Side-chain swaps in a minibinder against a GFA family protein

The binder covers a surface made mostly of β-strands, together with nearby loops and the N-terminus, on a GFA family protein from Noviherbaspirillum. Hydrophobic side chains lie there among arginines, acidic residues and accessible backbone groups. The binder is a 63-residue helical protein that meets this surface with its first and third helices.

Target sequence, possibly one domain of the protein: MSLFTYRGGCGCGAISVEAALCNDASRYRPRACDCSFCTRHGAAYLSDAEGRLVIRAEGHDSLRRYRQGSGNAECLFCGRCGVLASMVCRIDGRLRGTLNSRTLDEMAAFGDPARVSPKMLSVEEKMERWRQMWFGNVIIDAD

Starting binder sequence: NFTRKLTRREAVEELVELTRIADEDLGSPALVRALEYVHRNAKRLRNENVRENSARYLAAARQ

Predicted starting complex, target first:
Amino acid sequence: MSLFTYRGGCGCGAISVEAALCNDASRYRPRACDCSFCTRHGAAYLSDAEGRLVIRAEGHDSLRRYRQGSGNAECLFCGRCGVLASMVCRIDGRLRGTLNSRTLDEMAAFGDPARVSPKMLSVEEKMERWRQMWFGNVIIDAD
Amino acid sequence: NFTRKLTRREAVEELVELTRIADEDLGSPALVRALEYVHRNAKRLRNENVRENSARYLAAARQ
Repeated sequence: MSLFTYRGGCGCGAISVEAALCNDASRYRPRACDCSFCTRHGAAYLSDAEGRLVIRAEGHDSLRRYRQGSGNAECLFCGRCGVLASMVCRIDGRLRGTLNSRTLDEMAAFGDPARVSPKMLSVEEKMERWRQMWFGNVIIDAD
Repeated sequence: NFTRKLTRREAVEELVELTRIADEDLGSPALVRALEYVHRNAKRLRNENVRENSARYLAAARQ
């Protein structure tokens, strides 16, 4: 079964992203986290547990990491222009990730973002949701 | 040819292409051989992300 592929990147081109989804864009509503960090970035997250996320970084040190919240997840952003591309977390030995849908070229094809408040969940509850919802196939080309 | 040593970027890009092929035909013997090639290179390169991904696709393709 072919996946639906959507591409994008940061503002300067140093980071590119590719999301392969099981359904077309209209079937997804990005999740707009209401925490202060995510609202400052205007982020709305997209994932599909059976899909694939590819993140490519051009040039040395162009992918920067920031440990968010309880320290379990890492934010991945462009070190040159500052755009937040993704959050990743290793869960049960497997890297999972979610994409900032604002990086997608065809963001307008997606459903309207829905507000979410993950801060109301325990660390264990957040990680269980991520195990179920975040991309289970994350490929990162950094350096 | 499955004997040339891949660079880190080449291993990543080959993996991405093989995942697209797997979306269409997971059971192909050619896919298994290509994934094994990427996996060997990921181990040599110490590229944990490519190694883990190629191992997972191999497990699925061999079922």

All structures here are models, and every effect on binding is predicted from them, not measured. Each design is compared with its parent, the leading design at that point, beginning with the starting binder. Swaps always refer to binder residues.

Design 1. Problem: V16, in the binder's first helix, rests against target V54 and I139. What does V16P do? Solution: The swap is predicted to be strongly deleterious and is dropped. The model cannot place the binder with confidence. Proline lacks a backbone NH and tends to kink a helix, so it probably distorts the segment that covers these hydrophobic residues.

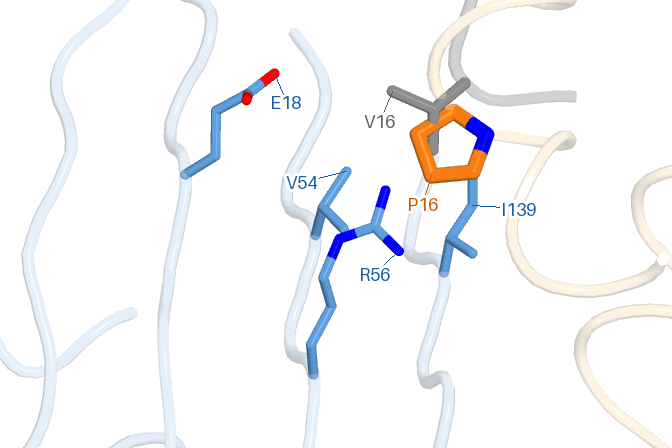
V16P near target E18, V54, R56 and I139, with the old side chain gray, the new one orange and target residues blue, as in all the close-ups. In every panel, a dashed line is a polar contact in that particular model; the discussion ignores those that don't recur across predictions.

Design 2. Problem: In the third helix, binder N49 hydrogen-bonds to the backbone of target V138 and I140, and binder E52 forms a salt bridge with target R90. How does N49Y+E52Y fare? Solution: Predicted binding is much weaker, and the parent stays. No reliable binding mode emerges. Tyrosine is unlikely to reproduce either the compact amide's backbone bonds or the carboxylate's charge pairing, though the two swaps cannot be judged separately.

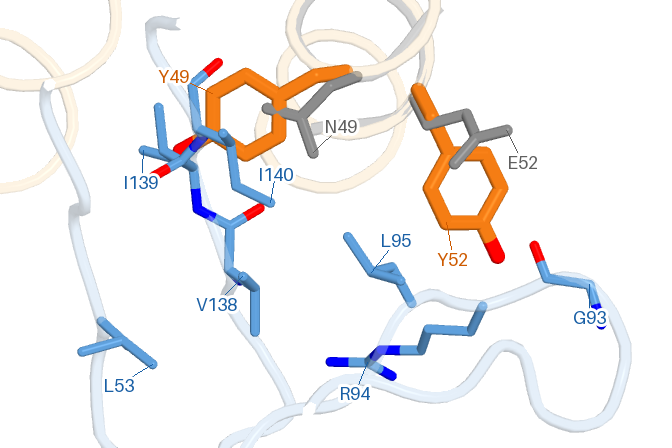
N49Y+E52Y laid onto the parent's pose, with target residues including R94, V138, I139 and I140.

Design 3. Problem: Binder N53, also in the third helix, hydrogen-bonds to the backbone of target V138. What follows from N53V? Solution: Computed binding goes up, and this design becomes the parent. V53 gives up the hydrogen bond and sits against target I139, while binder E52 and Y57 gain contact with target R94 and N137, respectively. Covering the isoleucine with a nonpolar group seems to be worth more than the polar bond it replaces.

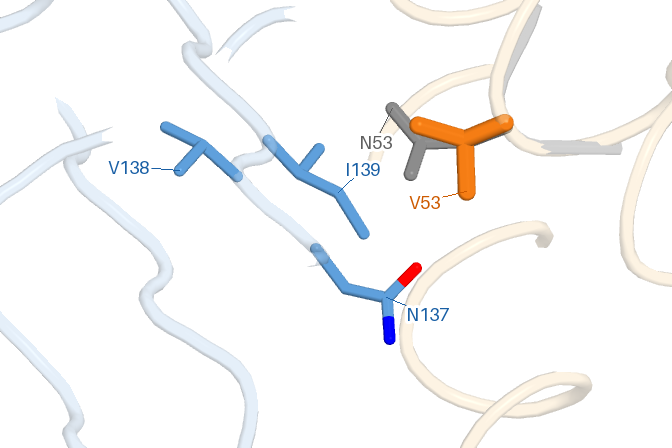
N53V beside target N137, V138 and I139.

Design 4. Problem: Binder D23, late in the first helix, forms a salt bridge with target R52, touches target L3 and shares a backbone hydrogen bond with target M1. What is the effect of D23F? Solution: The calculation strongly disfavors it, so D23 stays. The binder's position becomes uncertain. Phenylalanine cannot pair with the arginine's charge, and its ring may crowd the target's N-terminus.

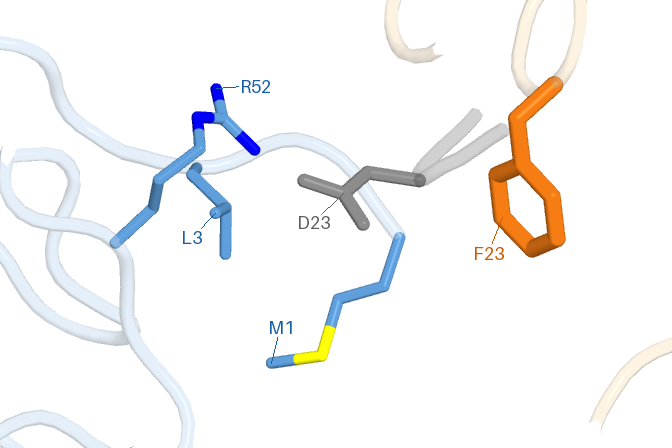
D23F laid onto the parent's pose, near target M1, L3 and R52.

Design 5. Problem: The next binder residue, E24, only grazes target M1 and S2. How does E24V compare? Solution: It is predicted to be very harmful and is discarded. The model finds no convincing arrangement of the complex, which the loss of such faint contacts does not explain. One possibility is that β-branched valine, a poorer helix former, unsettles the helix beside D23.

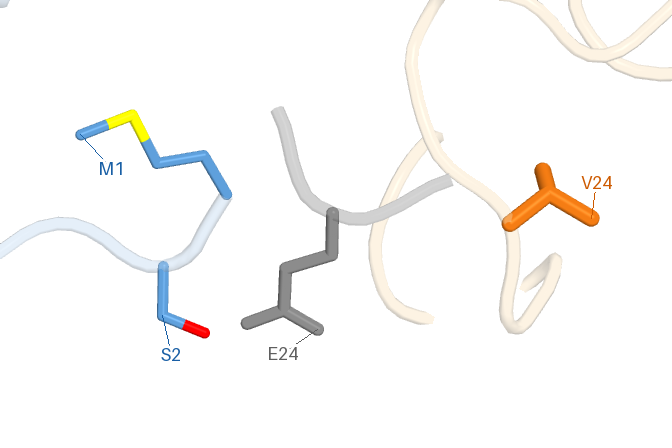
E24V laid onto the parent's pose, next to target M1 and S2.

Design 6. Problem: Binder R46 lies in a loop and has no consistent contact with the target. What does R46K do? Solution: The swap is predicted to be neutral, and the parent is retained. K46 also stays clear of the target. Exchanging one long, positive side chain for another away from the interface probably leaves little for the target to sense.

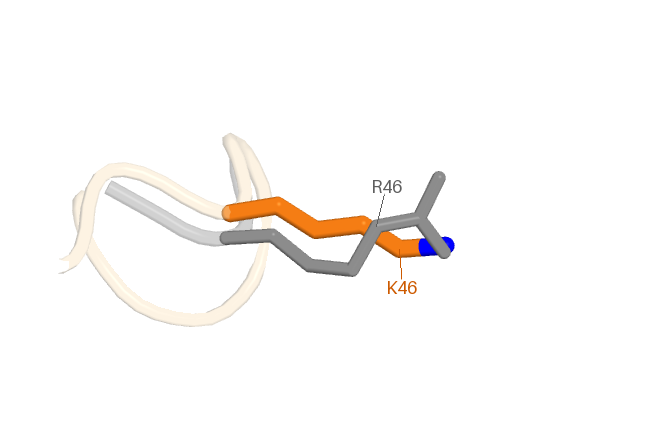
R46K, with no target residue near enough to be drawn.

Design 7. Problem: Binder L15, in the first helix, leans on target I139, while N41, in the second, makes no lasting target contact. What comes of L15F+N41Q? Solution: Predicted binding is stronger, and both swaps are carried forward. F15 still meets I139, and Q41 remains off the interface. Binder V53 now also reaches target N137, and binder Y57 hydrogen-bonds to target R52, although the salt bridge from binder E13 to target R56 and the contact of binder E52 with target R94 are lost. A broader ring over I139 is a plausible explanation, but neither swap is tested alone.

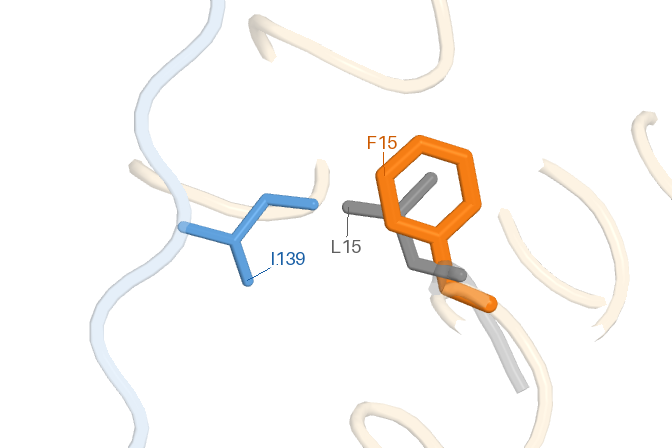
L15F beside target I139.

Design 8. Problem: In the first helix, binder R9 forms a salt bridge with target D141. Binder R20 forms one with target E18, while lying near the positive target residues R7 and R56. How does R9S+R20Y fare? Solution: Computed binding falls sharply, and both arginines are kept. The binder has no well-defined placement. Losing the salt bridges may outweigh any relief from repulsion around position 20, but either swap could be responsible.

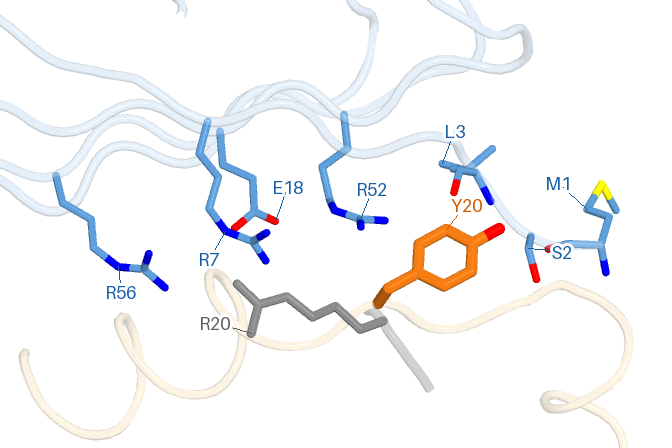
R20Y laid onto the parent's pose, with target residues including R7, E18, R52 and R56.

Design 9. Problem: Binder D23 still pairs with target R52 and contacts target M1 and L3. What happens with D23Y? Solution: This swap is predicted to be highly deleterious and is not adopted. As with phenylalanine, no trustworthy complex results. Tyrosine's hydroxyl can form hydrogen bonds, but it apparently cannot stand in for a small, negatively charged group beside the arginine.

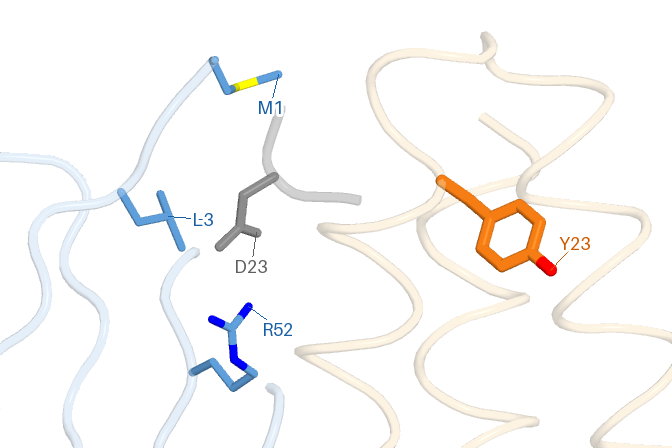
D23Y laid onto the parent's pose, near target M1, L3 and R52.

Design 10. Problem: Binder F15 lies against target I139, and binder D23 engages target M1, L3 and R52. What is expected of F15L+D23P? Solution: The pair is heavily disfavored by the calculation, leaving the parent in place. The model does not settle on a docking position. Leucine at 15 was compatible with a defined complex in earlier designs, so suspicion falls on the proline, which removes the charge and may bend the helix. That remains an inference, since the swaps come together.

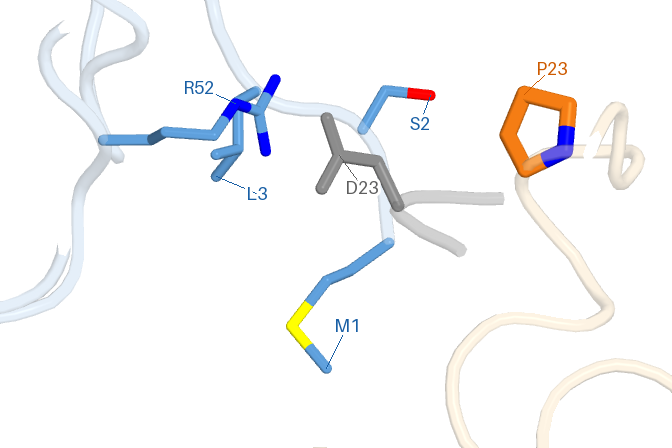
D23P laid onto the parent's pose, near target M1, S2, L3 and R52.

Design 11. Problem: Binder V12, in the first helix, touches target D141. What does V12F do? Solution: It is predicted to be highly beneficial, and the design becomes the new parent. F12 spreads across target V54, R56, I139, I140 and D141, and binder E13 regains its salt bridge with target R56. The ring appears to fill space that valine leaves open, covering hydrophobic side chains and the nonpolar portions of their charged neighbors.

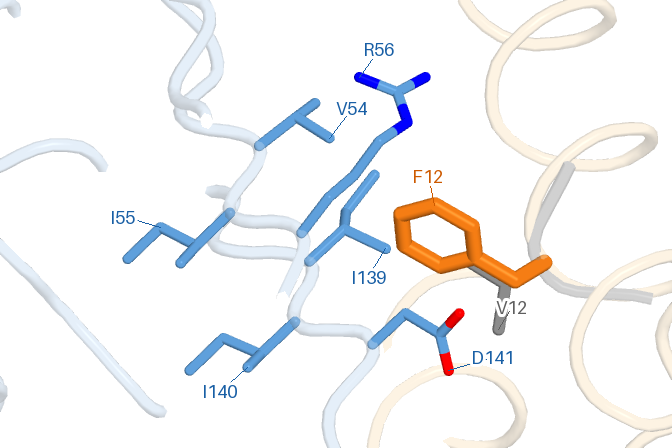
V12F among target V54, R56, I139, I140 and D141.

Design 12. Problem: Binder F12 now lies across target V54, R56 and I139 through D141. How does F12N compare? Solution: Predicted binding is far weaker, so F12 stays. N12 touches and hydrogen-bonds to D141 but leaves the rest of the patch. Elsewhere, binder R9 loses its salt bridge with target E58, binder D23 its bond to target M1, and binder V53 its contact with target I139. A small polar group seems a poor trade for broad nonpolar coverage, even with a new hydrogen bond.

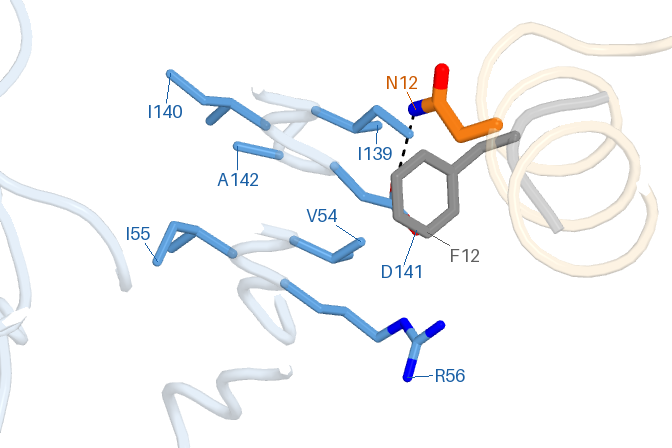
F12N with target residues including V54, R56, I139 and D141.

Design 13. Problem: Binder V50, in the third helix, just brushes target I139. What is the effect of V50A? Solution: Computed binding goes down, and the swap is set aside. A50 has no persistent target contact, binder V16 loses touch with I139, and binder V53 with target N137. New bonds from binder R8 to target D141 and A142 do not make up the difference. V50 may help support the hydrophobic cluster around I139 despite its own slight contact.

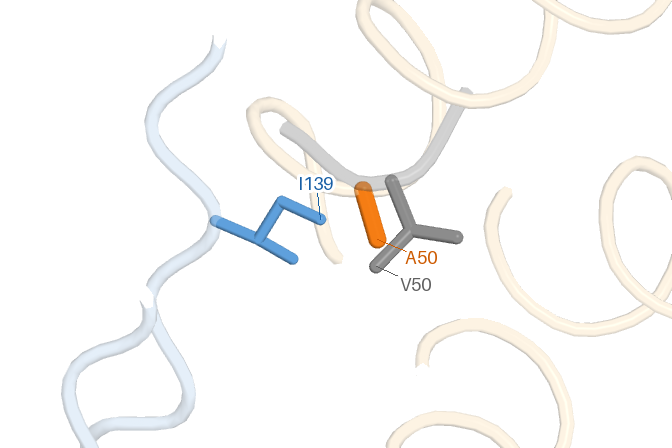
V50A near target I139.

Design 14. Problem: The parent's F12 contacts target V54, R56, I139, I140 and D141. What follows from F12M? Solution: The swap is predicted to be very harmful, and the parent is unchanged. M12 reaches only I139 and D141. Salt bridges from binder R9 to target D141 and from binder E13 to target R56 disappear, as does the contact of binder V16 with I139. Hydrophobicity alone seems insufficient, as a slender, flexible chain covers less of this patch than a flat ring.

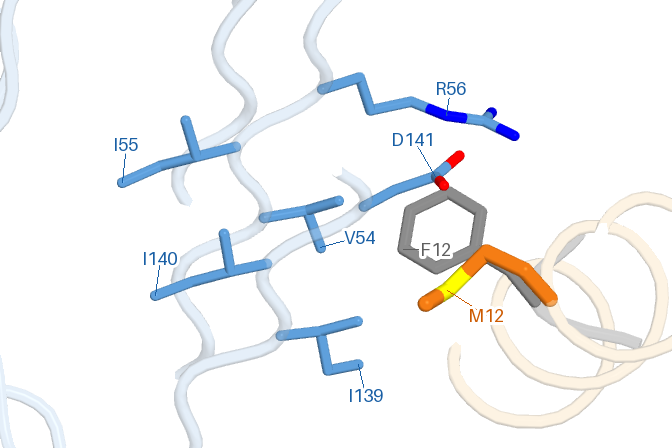
F12M among target V54, R56, I139, I140 and D141.

Design 15. Problem: Binder R9 forms salt bridges with target E58 and D141, and binder F15 meets target I139. How does R9K+F15Y fare? Solution: The calculation disfavors it by a wide margin, and neither swap is kept. K9 preserves the salt bridges and Y15 still touches I139, so their own contacts do not explain the result. Nearby, binder V16 loses I139, and binder V53 and R56 lose target N137, although binder Y57 gains a hydrogen bond to it. The interface may have shifted subtly, but the cause cannot be assigned to one swap.

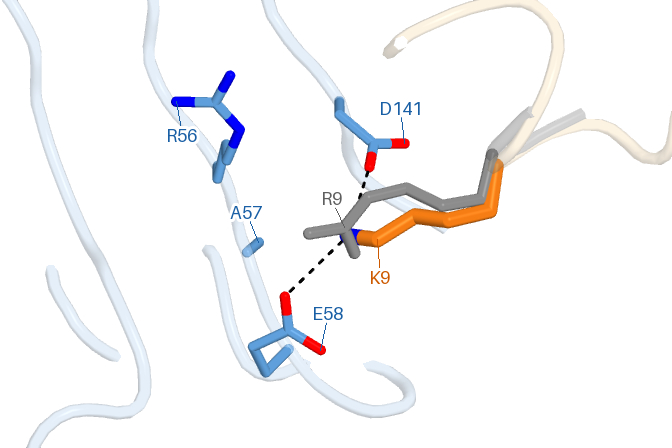
R9K near target R56, A57, E58 and D141.

Design 16. Problem: Binder E24 sits at the fringe of the interface, lightly touching target M1 and S2. What does E24K do? Solution: It is predicted to be harmless, with no clear gain, so the parent keeps E24. K24 makes only faint contact with S2. Charge seems to matter little here. Lysine, like glutamate and unlike valine, is long, polar and comfortable in a helix, which may be why it is tolerated.

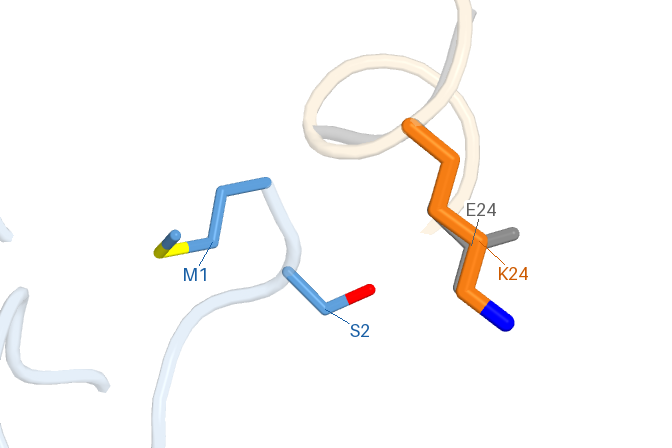
E24K next to target M1 and S2.

Design 17. Problem: The ring of binder F12 spans target V54, R56, I139, I140 and D141. What comes of F12Y? Solution: Predicted binding is much weaker, and F12 is retained. Y12 keeps I139, I140 and D141 but no longer reaches V54 or R56, and binder D23 loses its backbone bond to target M1. The added hydroxyl may be hard to accommodate, displacing the ring and nudging the helix.

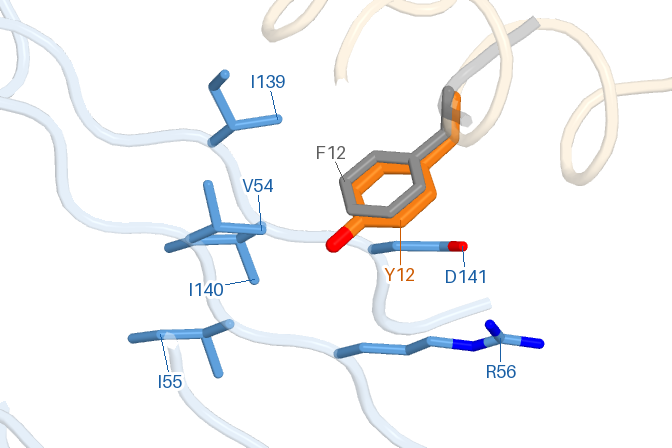
F12Y among target V54, R56, I139, I140 and D141.

The best design overall is design 11, which carries V12F+L15F+N41Q+N53V. Its predicted binding is far stronger than that of the starting binder, and its interface is modelled with confidence.

Final binder sequence: NFTRKLTRREAFEEFVELTRIADEDLGSPALVRALEYVHRQAKRLRNENVREVSARYLAAARQ

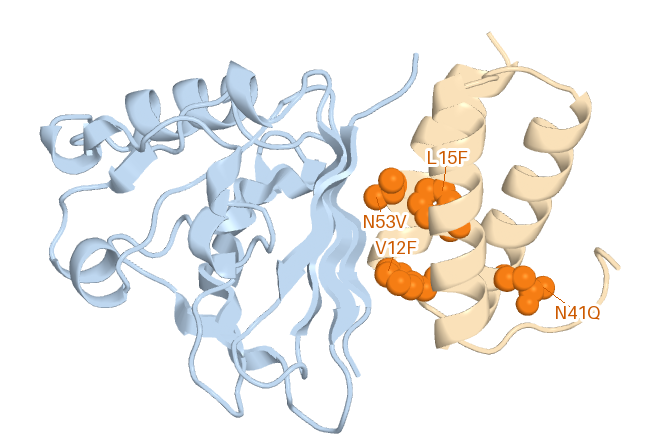
The whole final complex, with the target pale blue, the binder pale orange and the side chains that differ from the start as orange spheres.

The predictions favor a binder that covers target V54 and I139 with well-fitted nonpolar side chains. Binder position 12 is the clearest case, where phenylalanine does far better than valine, asparagine, methionine or tyrosine. Valine is preferred to asparagine at 53 and to alanine at 50. Binder V16 and F15 complete the cluster, although the gain with F15 is seen only alongside N41Q.

Around this center, the favored design matches the target's charges. Binder D23 pairs with target R52, and every design that replaces it fares much worse in the calculation. Binder R9 pairs with target E58 and D141, binder E13 with target R56, binder R20 with target E18, and binder E52 with target R90, while binder N49 bonds to the target backbone at V138 and I140. These are sensible to keep, though their separate contributions are untested. Lysine is tolerated at binder positions 24 and 46. The predictions argue against proline in the first helix, aromatic rings at 23, valine at 24, and exchanging the polar pairs at 9 and 20 or at 49 and 52 for the uncharged residues tried here.